Q: The target is a serine aminopeptidase S33 domain-containing protein from Actinomycetes, possibly a single domain of it: MSTTPGPTDAPSDRWHEDLLGPDFQSRDLHLGPDPEGEGDAVATVVRHRPPGDDADFSGRPALLWVSGMTDYFFQEHVARHFHEHGYAFYAVDLRKCGRARQDGQRWHYSADLANYFPDLTASLSLITEAGHPSLTPIAHSTGGLVAALWLDRLRRTSPARHNRIGGLILNSPWLDMQYPDWLVRLLRPALKAFGAKLPNLKIPGGNLGTYGASIHSSRHGEWDFDTRMKPLGGHPKYVIWLRAVLAGQAKVHRGEVDVGVPALTLCSTKSYLGQPYSAASDTADTVLDVNQIQRWAPALGQDMTVAALDGARHDVFLSLPHAREEALTTSTRWLDERARGTGDQGVS

The starting design is a 90-residue minibinder: MSEETEEFIAYIEPDPSGKDNFVLVFKSGDNTIKIPRPLKDKSKADRDFPRFIYRIPSPKSGDRRRRRRRRFLRYFDLFFRLFERFLRRL

Where do they meet?

A: The binder's third strand pairs, backbone to backbone, with target Gln302, Met304 and Val306. Its helix lies against target Pro298, Ala299 and nearby loops, while a binder loop reaches target Arg333. All structures and outcomes here come from computation, not from laboratory measurement. Each round is compared with the baseline, the best design so far.

Q: What does I33V do, in the binder's third strand?

A: Predicted affinity is higher, and Val33 enters the baseline. Both isoleucine and the smaller valine rest against target Pro298. Elsewhere, binder Asp15 no longer sits near the similarly charged target Glu337. That may help, but the local contacts do not explain the gain.

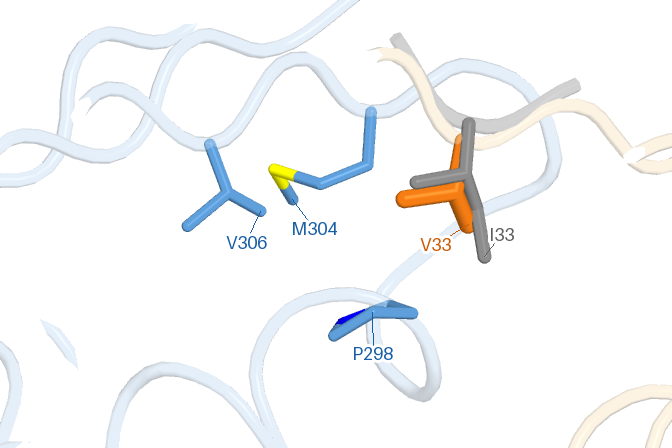
I33V with the old side chain in gray, the new one in orange, and target Pro298, Met304 and Val306 in blue. Only one of the repeated predictions is pictured each time, with dashes for its possible hydrogen bonds; only those that persist from model to model count as bonds in the text.

Q: And T32K, next door?

A: The predicted effect is neutral, so Thr32 stays. Either residue hydrogen-bonds to target Gln302 and Met304 through its backbone, which probably makes the side chain secondary.

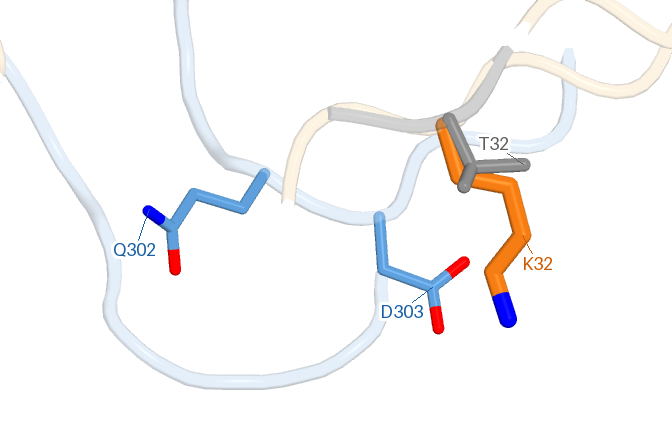
T32K beside target Gln302 and Asp303.

Q: What about P36I, further along the strand?

A: The modelled interface improves, and Ile36 is carried forward. It keeps proline's contacts with target Thr305 and Ala307 and adds backbone hydrogen bonds with Val306 and Ala308. Proline lacks an amide hydrogen to donate, so a strand-favoring isoleucine plausibly lets the pairing extend. Binder Ile35, Arg37 and Pro38 also gain contacts with target Val306, Gln294 and Thr269, respectively, although binder Arg65 and Arg66 lose theirs.

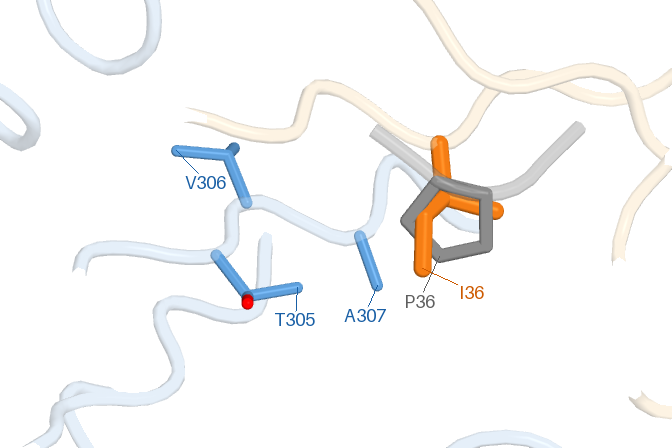
P36I alongside target Thr305, Val306 and Ala307.

Q: How does N31R fare, early in that strand?

A: Predicted affinity is about the same, and Asn31 remains. Asparagine only grazes target Gly301 and Gln302, whereas arginine lies against Gln302 and hydrogen-bonds to the backbone of Pro298 and Gly301. However, binder Arg69 loses its bonds to target Ala299 and Gly301, so one arginine may simply be replacing another.

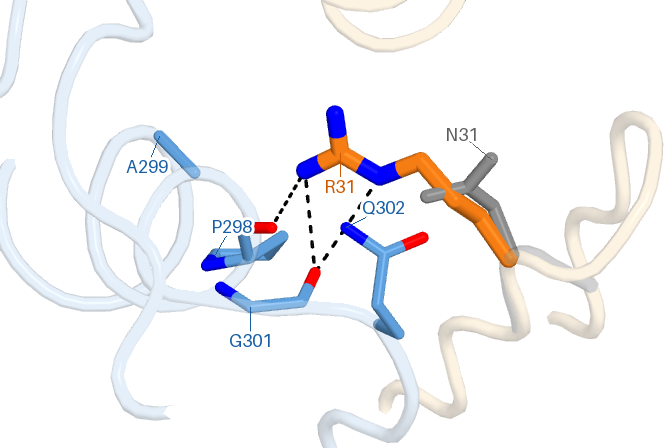
N31R with target Pro298, Ala299, Gly301 and Gln302.

Q: R70E reverses a charge in the binder's helix. What follows?

A: The modelled interface holds steady, as does the baseline. Arg70 has only marginal contact with target Arg254, and glutamate finds no lasting partner. The position seems too peripheral to benefit from opposite charges.

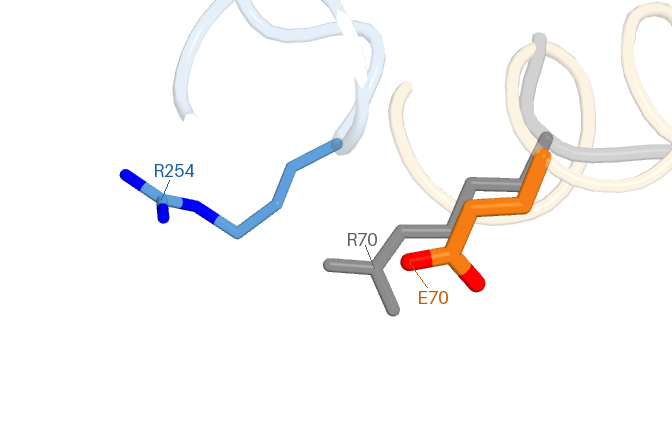
R70E near target Arg254.

Q: What does the round with D30T show?

A: No real change in affinity is expected, so Asp30 stays. In this binder loop, threonine turns a faint contact with target Gln302 into a hydrogen bond. Such a bond may do little more than replace one with water.

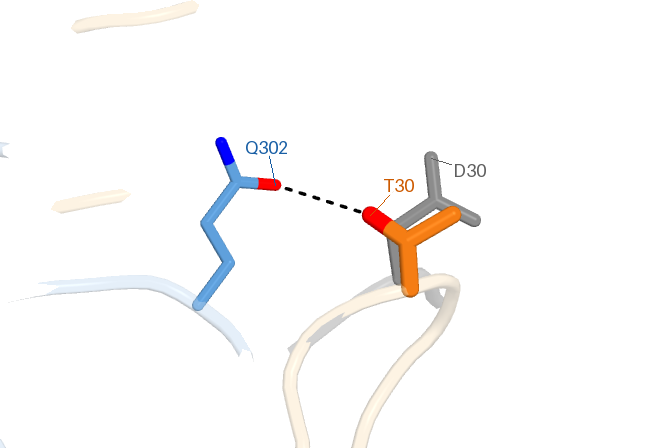
D30T next to target Gln302.

Q: And K19E, in another binder loop?

A: Its predicted effect is neutral, and it is not kept. Lys19 forms a salt bridge with target Glu326 but also sits near the positive Arg333. Glutamate holds no steady contact, so losing an attraction and a repulsion together may even out.

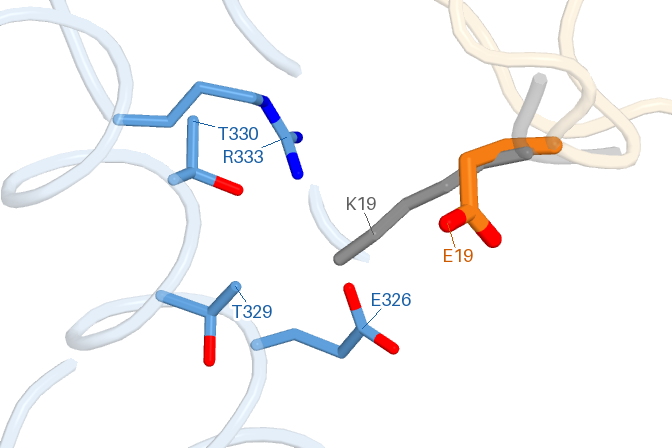
K19E with target Glu326, Thr329, Thr330 and Arg333.

Q: What happens when R69Y puts a ring on the helix?

A: Predicted affinity stays level, leaving Arg69 in place. Arginine hydrogen-bonds to the target backbone at Ala299 and Gly301. Tyrosine does too, adding a bond to Leu300 and contact with Gln302. Meanwhile, binder Lys34 and Ile36 lose their packing against target Thr305 and Ala307, possibly offsetting those additions.

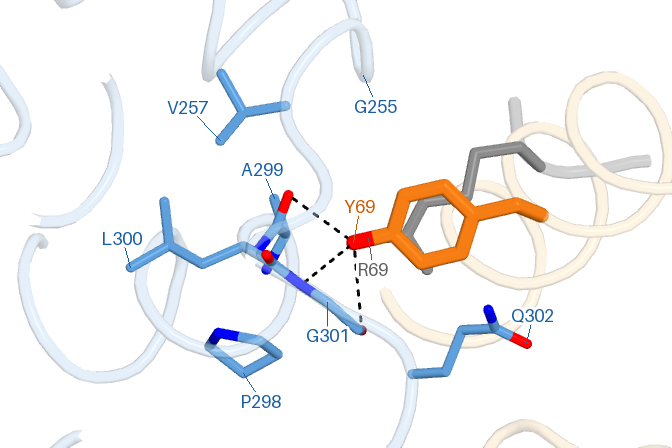
R69Y among target residues including Ala299, Leu300, Gly301 and Gln302.

Q: Back in the loop, what about K19W?

A: The modelled interface is comparable, and Lys19 stays. Tryptophan gives up the salt bridge with target Glu326 and finds no stable contact, while binder Arg65 gains a bridge to target Asp258. Together with K19E, this suggests that position 19 contributes little.

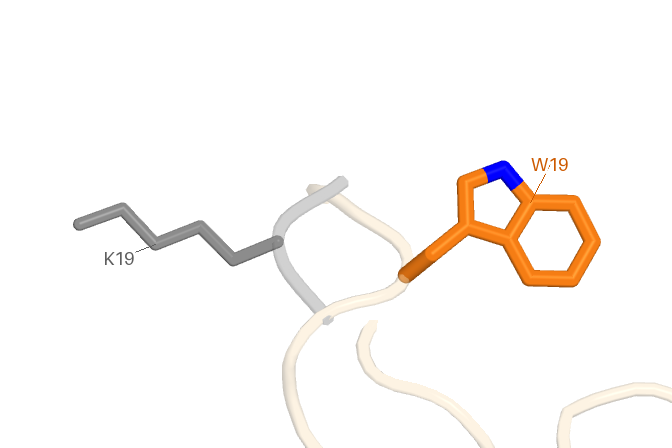
K19W with the old binder laid onto the new pose, and no target residue close enough to draw.

Q: How does R69L compare with the baseline?

A: Affinity is expected to be similar, so the mutation is dropped. Leucine's side chain cannot make arginine's hydrogen bonds and merely brushes target Ala299, Gly301 and their surroundings. Binder Arg65 gains polar contacts with target Asp258 and Gln302, perhaps compensating, though it also nears the positive Arg155 and binder Lys19 loses its salt bridge.

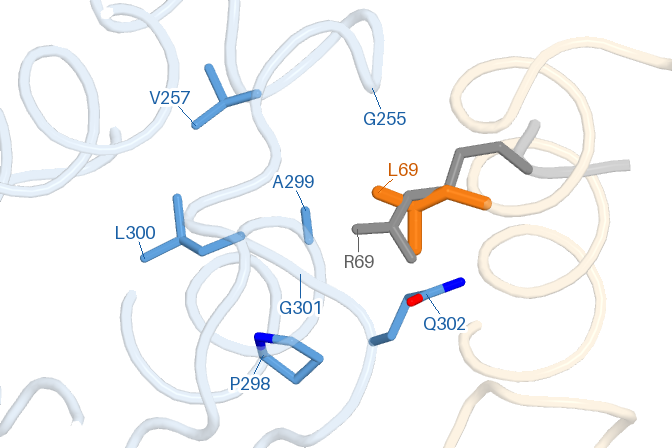
R69L among target residues including Gly255, Val257, Ala299 and Gly301.

Q: What comes of D30Q?

A: Predicted affinity is essentially unchanged, and Asp30 remains. Glutamine, like aspartate, only skims target Gln302. Neither uncharged replacement suggests that the charge here matters.

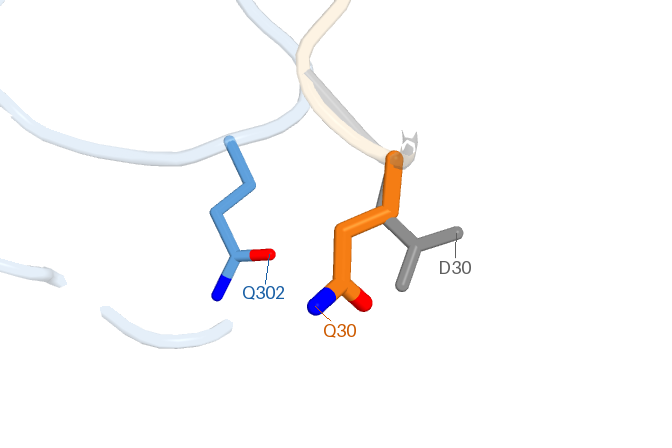
D30Q beside target Gln302.

Q: And I35M, in the middle of the pairing strand?

A: The predicted effect is neutral, so Ile35 is retained. Flexible methionine preserves the contact with target Val306 and also reaches Gln294. The binder's helix trades contacts: Arg66 gains a salt bridge with target Glu256 and Leu73 meets target Pro298, but Phe76 loses target Arg295.

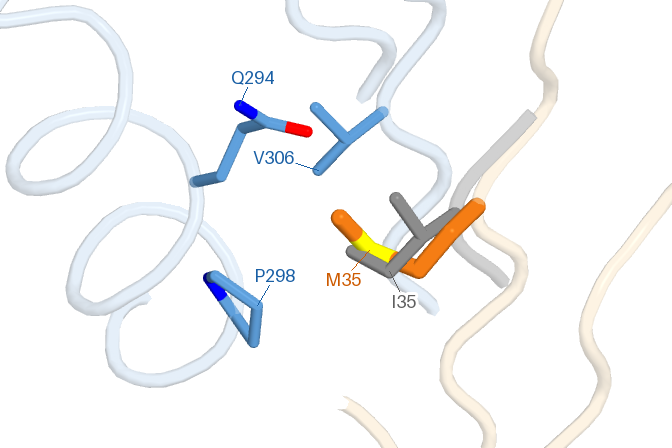
I35M with target Gln294, Pro298 and Val306.

Q: F76Y adds a hydroxyl on the binder's helix. What is the result?

A: The modelled interface is about as good as before, and Phe76 stays. Both rings lie against target Arg295 and Pro298. Tyrosine adds a hydrogen bond to the backbone of target Gln294, and binder Arg66 pairs with target Glu256, without evident benefit. The shared ring is probably what counts.

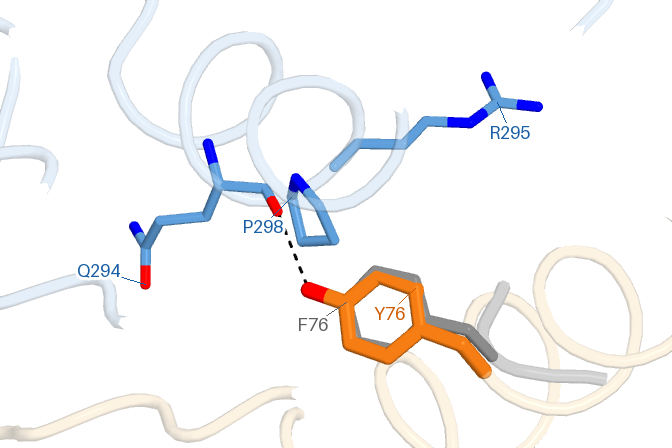
F76Y against target Gln294, Arg295 and Pro298.

Q: What about tyrosine in the strand, with I35Y?

A: Predicted affinity is lower, so the baseline keeps Ile35. Tyrosine still touches target Val306 and adds packing and a hydrogen bond at Gln294. But binder Phe76 and Asp77 lose their packing against target Arg295, and binder Phe80 loses Gln294. The rigid ring may crowd the binder's helix away, whereas methionine costs only the Phe76 contact.

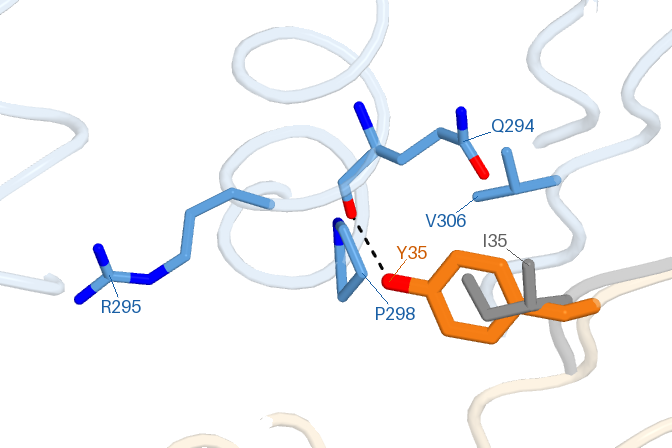
I35Y with target Gln294, Arg295, Pro298 and Val306.

Q: How does the loop mutation S17Q turn out?

A: It makes no appreciable difference to predicted affinity and is left out. Serine lightly touches target Arg333, and glutamine is just as tentative with Arg333 and Glu337. Elsewhere, binder Arg65 gains a salt bridge while Lys19 loses one.

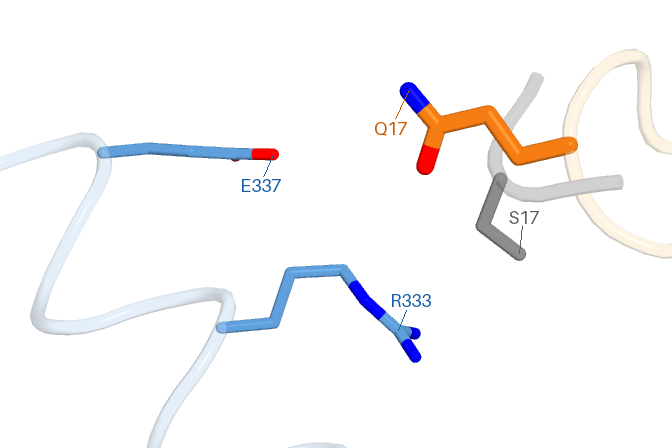
S17Q near target Arg333 and Glu337.

Q: What does P38I do, at the strand's far end?

A: It is expected to reduce affinity, and Pro38 stays. Proline sits against target Thr269, whereas isoleucine loses that contact and only grazes Asp310. Binder Arg65 and Arg66 gain salt bridges, and Lys19 loses its own. Unlike at position 36, removing proline adds no backbone pairing, so the compact ring seems to fit this spot better.

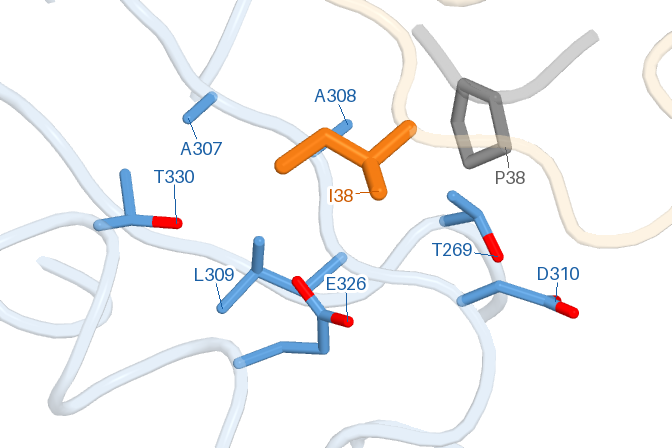
P38I with target residues including Thr269, Ala308 and Asp310.

Q: And R37K, beside it?

A: The predicted effect is neutral, leaving Arg37 in place. Both long, positive side chains hydrogen-bond to target Gln294, and either appears adequate.

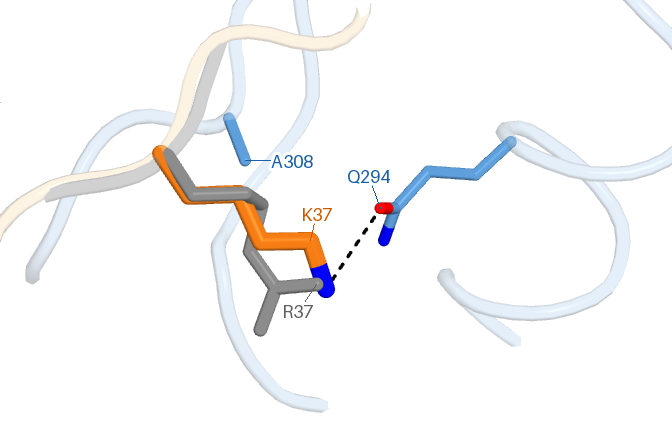
R37K with target Gln294 and Ala308.

Q: Which design is best overall?

A: The one carrying I33V and P36I. Its modelled interface is confident, and its predicted affinity is far higher than the starting design's: MSEETEEFIAYIEPDPSGKDNFVLVFKSGDNTVKIIRPLKDKSKADRDFPRFIYRIPSPKSGDRRRRRRRRFLRYFDLFFRLFERFLRRL

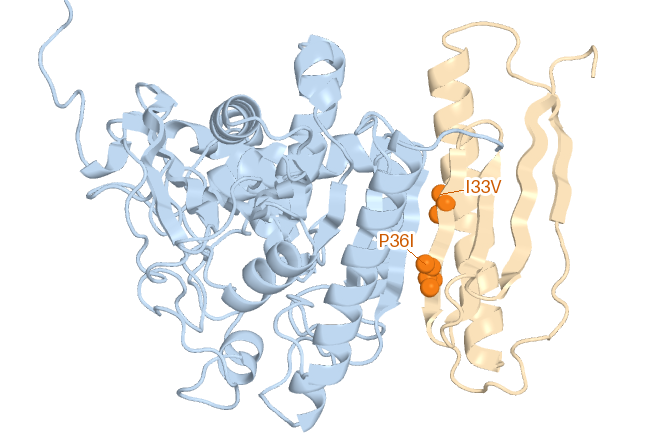
The final complex, with the target in pale blue, the binder in pale orange and the changed side chains as orange spheres.

Q: So what does this target want from a binder?

A: The predictions favor a strand whose positions 32, 34 and 36 pair with the target backbone from Gln302 to Ala308, with a residue such as isoleucine rather than proline at 36. They favor a small hydrophobic valine at binder position 33 against target Pro298, isoleucine or methionine at 35 against Val306, a long hydrogen-bond donor at 37 for Gln294, and proline at 38 against Thr269.

In the modelled binder helix, Leu73, Phe76 and Phe80 cover the target's Gln294 to Ala299 stretch, and Asp77 forms a salt bridge with target Arg295. Of these, only position 76 is varied, and it accepts either aromatic ring tried.

The changes to avoid are tyrosine at 35 and isoleucine at 38. Extra side-chain hydrogen bonds around target Gly301 and Gln302, like charge changes at the rim, bring no predicted gain.